Scientist: The target is a phosphotransferase from Paenibacillus: MNIQNLPIEIKEHIGKVQKITFPKQGHTSTVAILDTCDQKYIIKKTENDLYNEWLSDEYQVLQYLYHTGLPVPKVYSFHREDTSRWLLMDYIDGISLREFLSKMPDLQSKEKAIFNFR

The starting binder is a nanobody, numbered sequentially: EVQLQESGGGLVQAGGSLRLSCAASGSISNLNVMGWYRQAPGKQREVVAVITRSGSTLYVDSVKGRFTISRDNAKNTVYLQMNSLKPEDTAVYYCNVYKLGSDPTSEWGKGTLVTVSS

Backbone model:
């Protein structure tokens, strides 16, 4: 994944990408931070059938939680290619989605929320 | 429109178990995400568990290992198996469903009361 290989649909949504940064990567997806003039974004890419389905499920869950009024990162685009899927979302500074959910005021527990895709 | 019917609530001793059900009817094609929320007296509604059509799940930390969400796509029914119940689990439990699309919609059930005595 590099700036030149971003899908045109993603580029049209966010405008010119000025910088791409790769944090520590997991097994299931490639994750990058996209710097634009206005804001930062997170983009995720998956490249096999199983991980493509998991990314689709992540998109659906985040859309759901956002739609029900929880202060989760907004999802901007879910893009499909032949062998890959792309998810564009809000930038979360230095924390995982799991950790972010544990800090939300709508969760009255001090316990952490766990994002569990099986 | 989608109509939701929760059942299975009641009074139970701490350490006990309950199974909640929520059947969806009406315009039930493409129920992408189904889930359970709860609201304790004087508290904000919180997510308990969600499940996608493909079976991916998310749980809040306070219930992980004790609660299991499942769904029967043929019956458009979502279940919540609640084991090792604690007084802190006392709340009204709400079913919610989500239809993904260009104009996404969600519906809430009327709720079912779960009371866990010490």
């Amino acid at each position: 994944m590099n700036i030149q290989n971003l899908p045109i649909e993603i580029k049209e949504h966010i405008g010119k990408v000025q910088k791409i940064t790769f944090p520590k990567q997991g097994h299931t997806s490639t994750v990058a931070i996209l710097d634009t003039c206005d804001q930062k974004y997170i983009i995720k890419k998956t490249e096999n059938d199983l991980y493509n389905e998991w990314l689709s499920d992540e998109y659906q869950v985040l859309q759901y939680l956002y739609h029900t009024g929880l202060p989760v990162p907004k999802v901007y685009s879910f893009h499909r290619e032949d062998t890959s899927r792309w998810l564009l979302m809000d930038y979360i500074d230095g924390i995982s989605l799991r950790e972010f959910l544990s800090k939300m005021p709508d969760l009255q527990s001090k316990e952490k929320a766990i994002f569990n895709f099986r | 429109e989608v109509q939701l019917q929760e059942s299975g609530g009641g009074l139970v001793q701490a350490g006990g178990s309950l199974r909640l059900s929520c059947a969806a009817s009406g315009s039930i094609s493409n129920l992408n995400v189904m889930g359970w929320y709860r609201q304790a007296p004087g508290k904000q509604r919180e997510v308990v568990a969600v499940i996608t059509r493909s079976g991916s799940t998310l749980y809040v930390d306070s219930v992980k290992g004790r609660f299991t969400i499942s769904r029967d796509n043929a019956k458009n029914t979502v279940y919540l198996q609640m084991n090792s119940l604690k007084p802190e689990d006392t709340a009204v439990y709400y079913c919610n469903v989500y239809k993904l699309g260009s104009d996404p919609t969600s519906e809430w059930g009327k709720g079912t009361l779960v009371t866990v005595s010490s």

Colleague: All structures and binding effects here are computed predictions, so experiments might show something different.

Scientist: In the binder's CDR3, Leu100 rests against the target's Tyr59. Does L100M sacrifice binding strength?

Colleague: No, predicted strength is about the same, and the starting design remains the current lead. The binder shifts, and Met100 lies against the target's Gln60 instead. Methionine is nonpolar and close to leucine in size, which probably makes it a fair substitute.

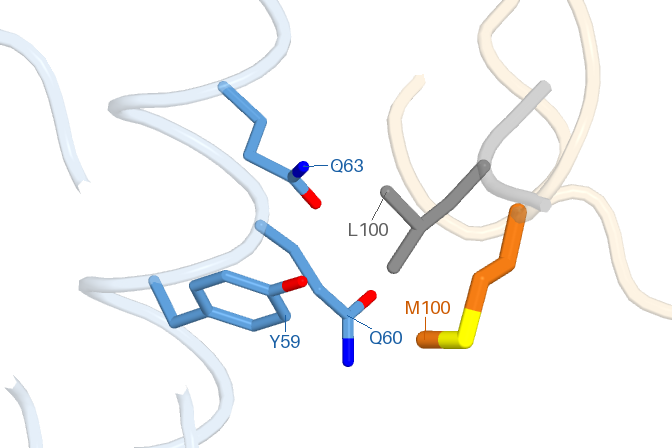
L100M beside the target's Tyr59, Gln60 and Gln63, with the old side chain gray, the new one orange and target residues blue. In every panel, a dashed line is a polar contact in that particular model; the discussion ignores those that don't recur across predictions.

Scientist: The binder's Val33, in CDR1, packs against Gln60 and Tyr64 on a target helix. I'm worried V33G might wreck binding. Should I be?

Colleague: Yes, binding is predicted to worsen sharply, and the variant has no reliable placement on the target. Glycine removes the side chain and loosens the backbone, so it probably takes away a well-fitted support for Tyr64.

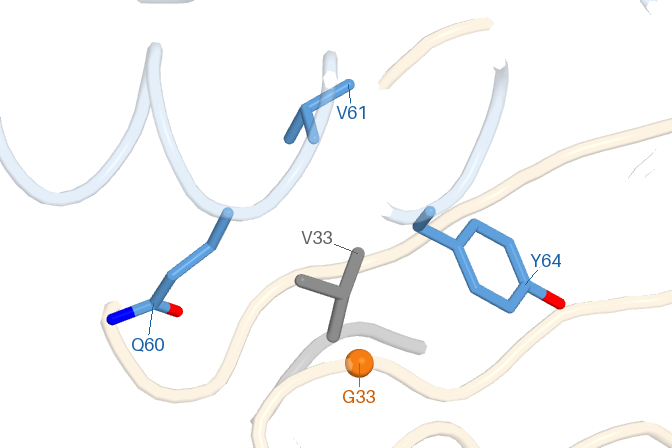
V33G with the target's Gln60, Val61 and Tyr64.

Scientist: Asn96, in the binder's CDR3, both packs against the target's Tyr64 and hydrogen-bonds to it. What's the verdict on N96L: tighter, looser or the same?

Colleague: Much looser, by prediction, with no dependable binding arrangement. Leucine is roughly asparagine's size, but its side chain cannot form hydrogen bonds. That suggests this spot needs a polar partner for the tyrosine.

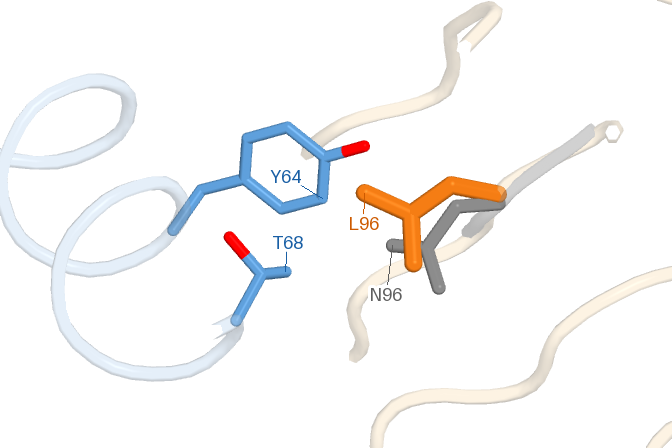
Overlay of N96L on the earlier pose, with the target's Tyr64 and Thr68.

Scientist: Tyr98, also in CDR3, lies across the target's Gln63, Tyr64 and His67. Is binding preserved in the Y98R variant?

Colleague: No, it's expected to fall steeply, and where the variant would sit is uncertain. A long, charged arginine may be a poor cover for this stretch of helix, since shielding its charge from water is costly.

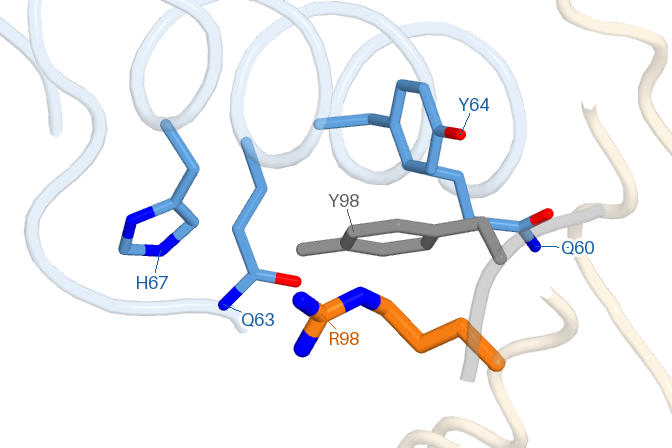
Y98R with the target's Gln60, Gln63, Tyr64 and His67.

Scientist: The binder's Leu58, in CDR2, leans on the target's Phe115. Does L58S make the binder stickier?

Colleague: No, it's predicted to be less sticky, and no convincing pose emerges. Serine is small and polar, so it probably cannot replace the greasy contact between leucine and an aromatic ring.

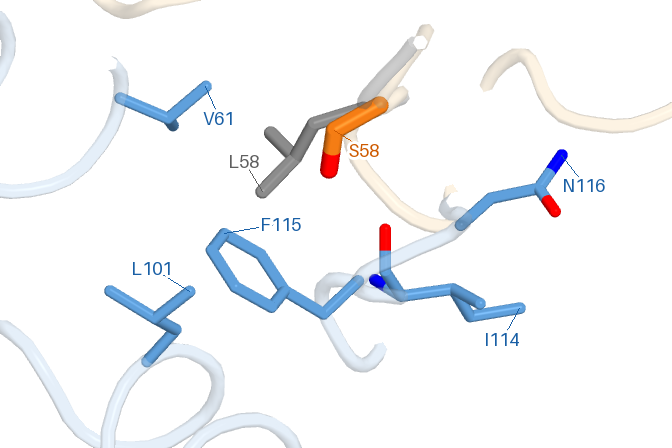
Overlay of L58S on the earlier pose, with the target's Val61, Leu101 and Phe115.

Scientist: Asn32, in the binder's CDR1, only grazes the target's Gln60. Does N32L impair binding?

Colleague: Yes, modelled binding is impaired, and the binder's position becomes uncertain. So faint a contact hardly explains the loss. Perhaps asparagine helps shape the loop, or its amide suits the neighbouring glutamine better than leucine does.

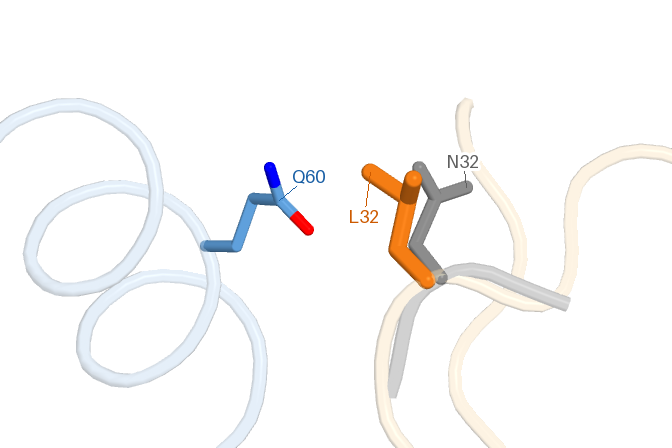
Overlay of N32L on the earlier pose, with the target's Gln60.

Scientist: Back to the binder's Leu58, against the target's Phe115. Does L58D sacrifice binding strength?

Colleague: Yes, a great deal of predicted strength is lost, again without a trustworthy pose. Aspartate fares worse than serine, plausibly because it both removes the nonpolar packing and brings a charge to a hydrophobic patch.

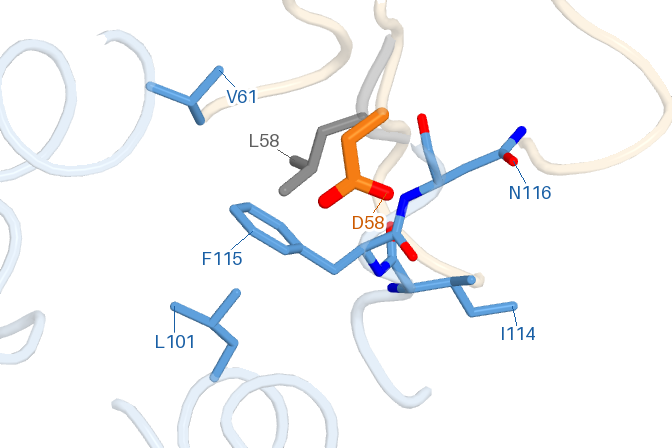
Overlay of L58D on the earlier pose, with the target's Val61, Leu101 and Phe115.

Scientist: Ser56, in CDR2, hydrogen-bonds to the target's Asp57 and packs against it and Phe117. Should I worry that S56F might wreck binding?

Colleague: No, it's predicted to enhance binding, and this variant becomes the current lead. The pose shifts and the hydrogen bond goes, but Phe56 touches the target's Val61 and Arg118 as well as Asp57 and Phe117. The broader packing of the ring seems to outweigh the lost polar contact.

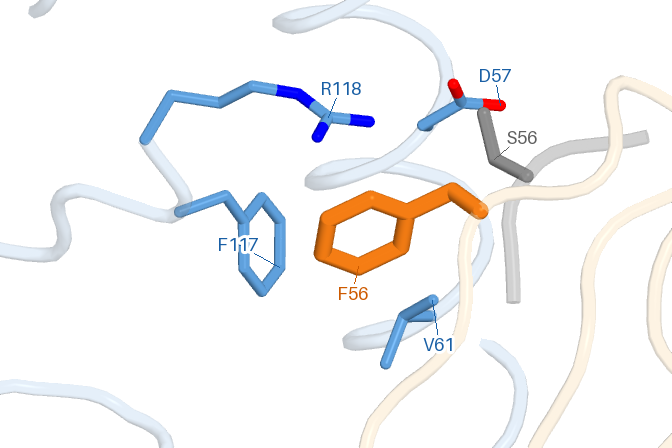
S56F with the target's Asp57, Val61, Phe117 and Arg118.

Scientist: With Phe56 carried forward, the binder's Val33 still meets the target's Gln60 and Tyr64. Your verdict on V33P: tighter, looser or the same?

Colleague: Far looser in the predictions, with no settled placement. Proline is nonpolar, but it constrains the backbone and lacks an amide hydrogen. Together with the glycine result, that suggests both valine's shape and its backbone geometry matter.

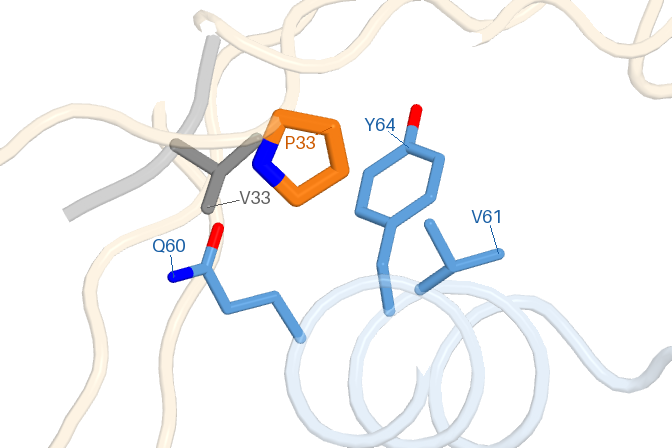
V33P with the target's Gln60, Val61 and Tyr64.

Scientist: Ser54, in the binder's CDR2, touches the target's Glu53 and hydrogen-bonds to Asp57. Is binding preserved with S54G?

Colleague: Yes, predicted binding is essentially preserved, and the current lead keeps Ser54. The variant adopts a different pose, though, with Gly54 just brushing the target's Lys103 and Gln108. Another arrangement may be compensating, so this doesn't show that the hydrogen bond is dispensable in the original one.

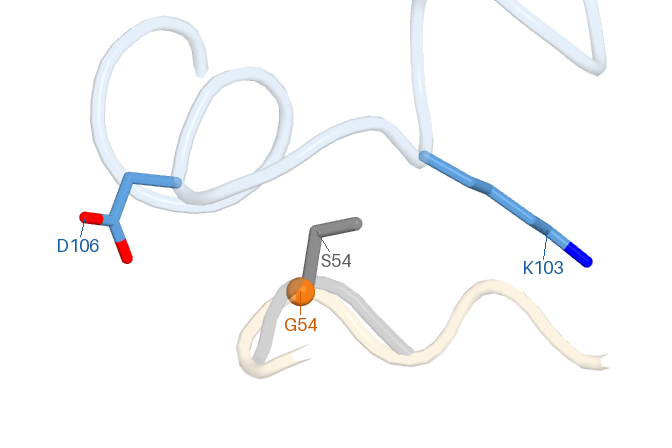
S54G near the target's Lys103 and Asp106, with the old binder laid onto the new pose.

Scientist: Ser106, in CDR3, has no consistent contact with the target. Does S106T make the binder stickier?

Colleague: Yes, it's computed to be stickier, so the current lead is now S56F/S106T. Thr106 makes no consistent contact either, which leaves the gain unexplained by its contacts. Its branched side chain might steady the loop, but that is a guess.

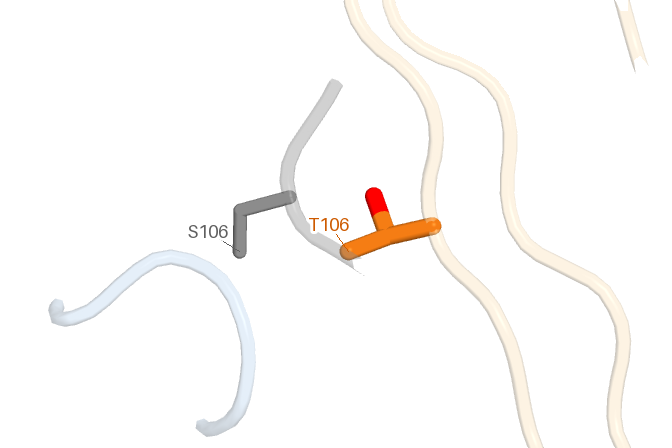
S106T, with the old binder laid onto the new pose and no target residue close enough to draw.

Scientist: The binder's Arg53, in CDR2, also has no regular partner on the target. Does R53S impair binding?

Colleague: Yes, predicted binding suffers, and the binder sits differently. Ser53 has no regular partner either, so direct contacts offer no explanation. Arginine might support the loop or provide a longer-range attraction to acidic target residues.

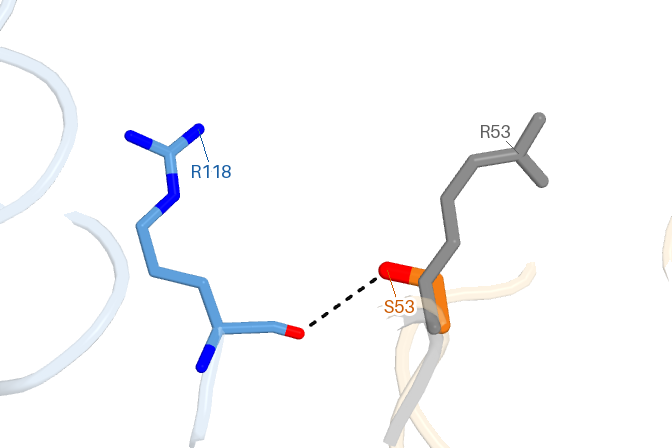
R53S near the target's Arg118, with the old binder laid onto the new pose.

Scientist: In the current lead, the binder's Leu100 packs against the target's Tyr59, Gln60 and Gln63. Does L100N sacrifice binding strength?

Colleague: Yes, it's predicted to weaken binding. The pose shifts, and Asn100 only skims Gln63. The binder's Phe56 picks up the target's Met104, but its Asn32 loses a hydrogen bond to Gln60, and its Leu58 leaves the target's Leu97 and Arg98. A polar amide probably cannot hold this end of the interface as leucine does.

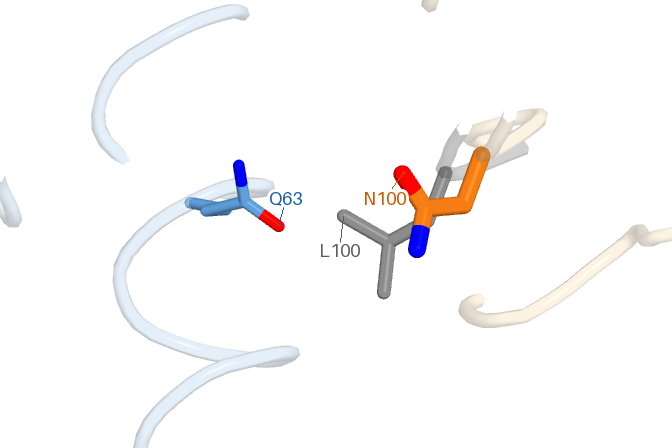
L100N near the target's Gln63, with the old binder laid onto the new pose.

Scientist: Take that same Leu100, against the target's Tyr59, Gln60 and Gln63. I'm worried L100Y might wreck binding. Should I be?

Colleague: Yes, binding is expected to be much worse. Tyr100 keeps Gln60 and Gln63 but misses Tyr59. The binder shifts, and its Leu58 comes away from the target's Leu97, Arg98 and Leu101. The large, rigid ring may fit only by moving the binder, at the cost of packing elsewhere.

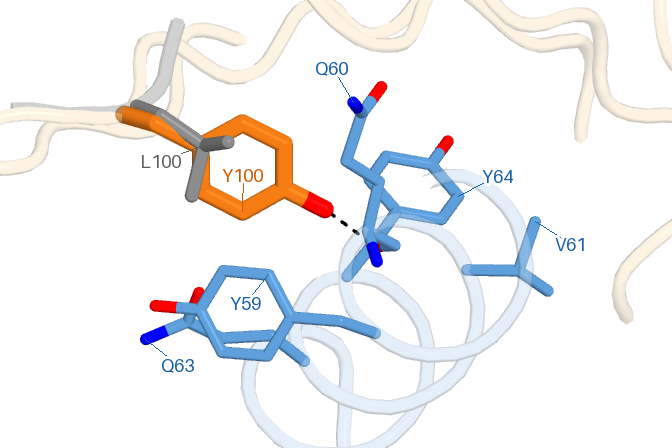
L100Y with the target's Tyr59, Gln60, Gln63 and Tyr64.

Scientist: The binder's Asn32 now hydrogen-bonds to the target's Gln60. Give a verdict on N32E: tighter, looser or the same?

Colleague: Looser, according to the predictions. Glu32 keeps a hydrogen bond to Gln60 and also packs against it, but the binder's Leu100 loses the target's Tyr59. The extra length or charge may disturb the neighbouring fit. Since leucine also did worse here, a compact, neutral polar residue looks preferable.

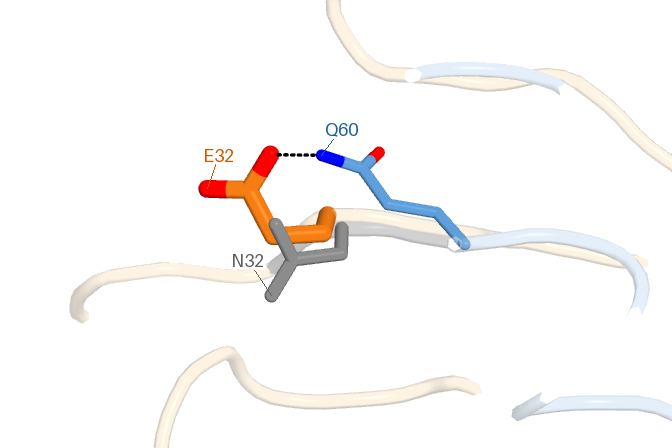
N32E with the target's Gln60.

Scientist: The binder's Phe56 currently rests on the target's Asp57, Val61 and Arg118. Is binding preserved in the F56I variant?

Colleague: Yes, it's modelled as about equal, and Phe56 stays in the current lead. The pose is different, with Ile56 against the target's Phe100 and Met104. A sizeable nonpolar residue seems useful here, although isoleucine finds other partners and so isn't a like-for-like replacement.

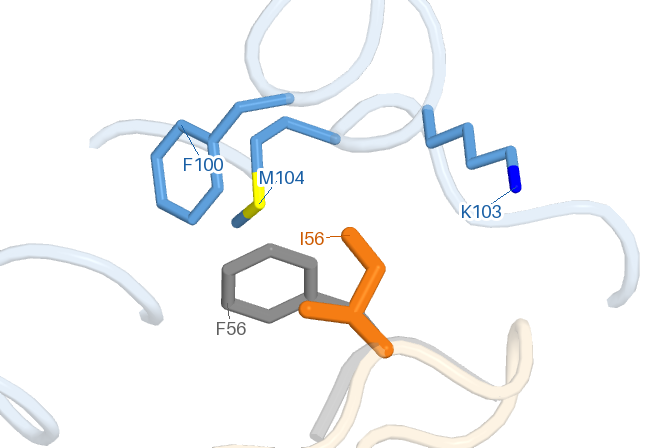
F56I near the target's Phe100, Lys103 and Met104, with the old binder laid onto the new pose.

Scientist: What about L100V, where the binder's leucine spans the target's Tyr59, Gln60 and Gln63? Does that make it stickier?

Colleague: No, it's predicted to be far less sticky. Val100 retains Tyr59 and Gln60 but loses Gln63. As the pose shifts, the binder's Asn32 loses its hydrogen bond to Gln60, and its Leu58 parts from the target's Arg98. Being nonpolar is apparently not enough: valine is probably too short, whereas methionine had the reach.

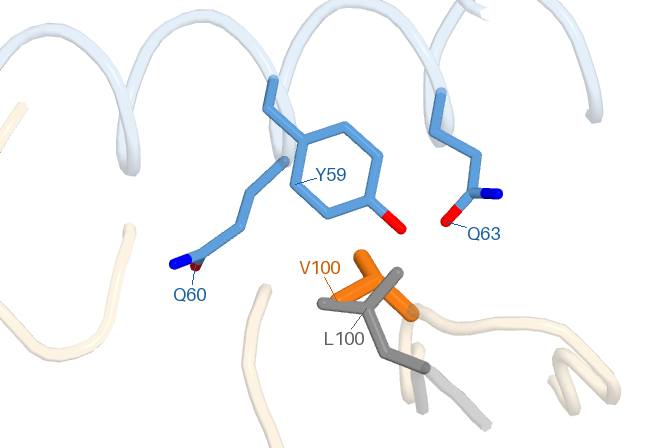
L100V with the target's Tyr59, Gln60 and Gln63.

Scientist: The binder's Tyr98 packs against the target's Gln63, Tyr64 and His67, and now hydrogen-bonds to His67 too. Does Y98L impair binding?

Colleague: No, it improves predicted binding, and this variant becomes the current lead. Leu98 keeps all three packing partners without the hydrogen bond. The binder's Thr106 now reaches His67, although its Asn32 loses the bond to Gln60. Given the arginine result, this site seems to reward uncharged packing, and the smaller leucine may let CDR3 settle closer.

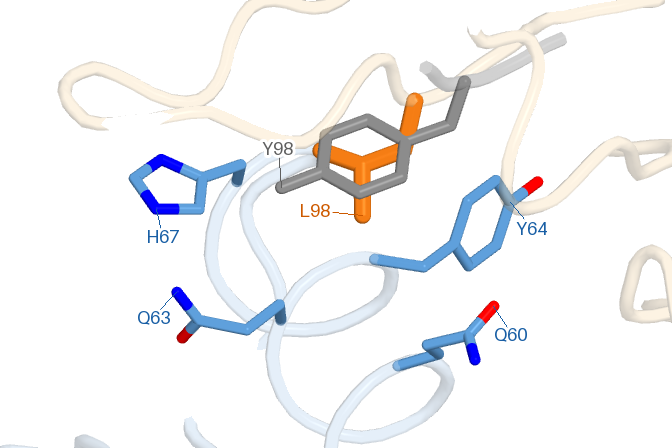
Y98L with the target's Gln60, Gln63, Tyr64 and His67.

Scientist: Which design is best overall?

Colleague: The one carrying S56F/Y98L/S106T. It's predicted to bind far better than the start, with moderate confidence in the modelled interface. Its sequence is: EVQLQESGGGLVQAGGSLRLSCAASGSISNLNVMGWYRQAPGKQREVVAVITRSGFTLYVDSVKGRFTISRDNAKNTVYLQMNSLKPEDTAVYYCNVLKLGSDPTTEWGKGTLVTVSS

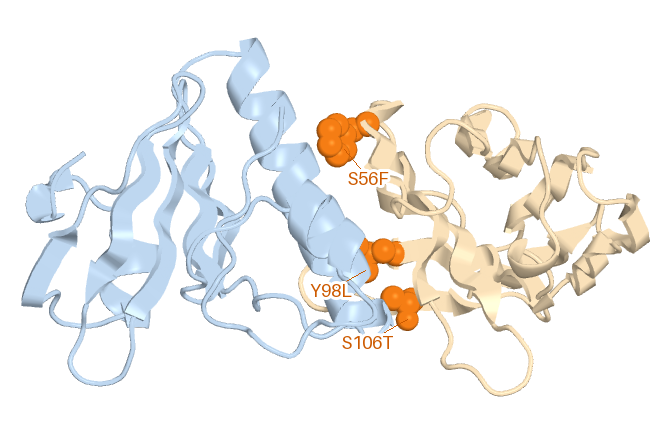
The final complex, with the target pale blue, the binder pale orange and the side chains that differ from the start as orange spheres.

Scientist: So what does this target want from a binder?

Colleague: The predictions favor close packing along the target's helical surface from Asp57 to Thr68, centred on Tyr64. The binder surrounds that tyrosine with Val33, Tyr37, Val50, Asn96 and Leu98. Hydrogen bonds run from the binder's Asn96 to Tyr64, from its Tyr37 to Thr68, and from its Thr52 and Ser54 to Asp57. Tyr37, Val50 and Thr52 are never varied, so their preferences are untested.

On the binder, the favored side chains are valine at 33, a hydrogen-bonding asparagine at 96 and leucine at 98. Position 100 suits a medium nonpolar residue, leucine or possibly methionine. Position 56 benefits from nonpolar bulk, with phenylalanine covering the target's Asp57 and Val61, and position 58 suits leucine, which ends up against the target's Leu101. Asn32, Arg53 and Thr106 are also favored, for less certain reasons.

The predictions argue against glycine or proline at 33, leucine at 96, arginine at 98, small polar or charged residues at 58, and shorter or much bulkier residues at 100. They also caution against judging an edit by its own contacts alone, because a local gain can come with lost packing elsewhere.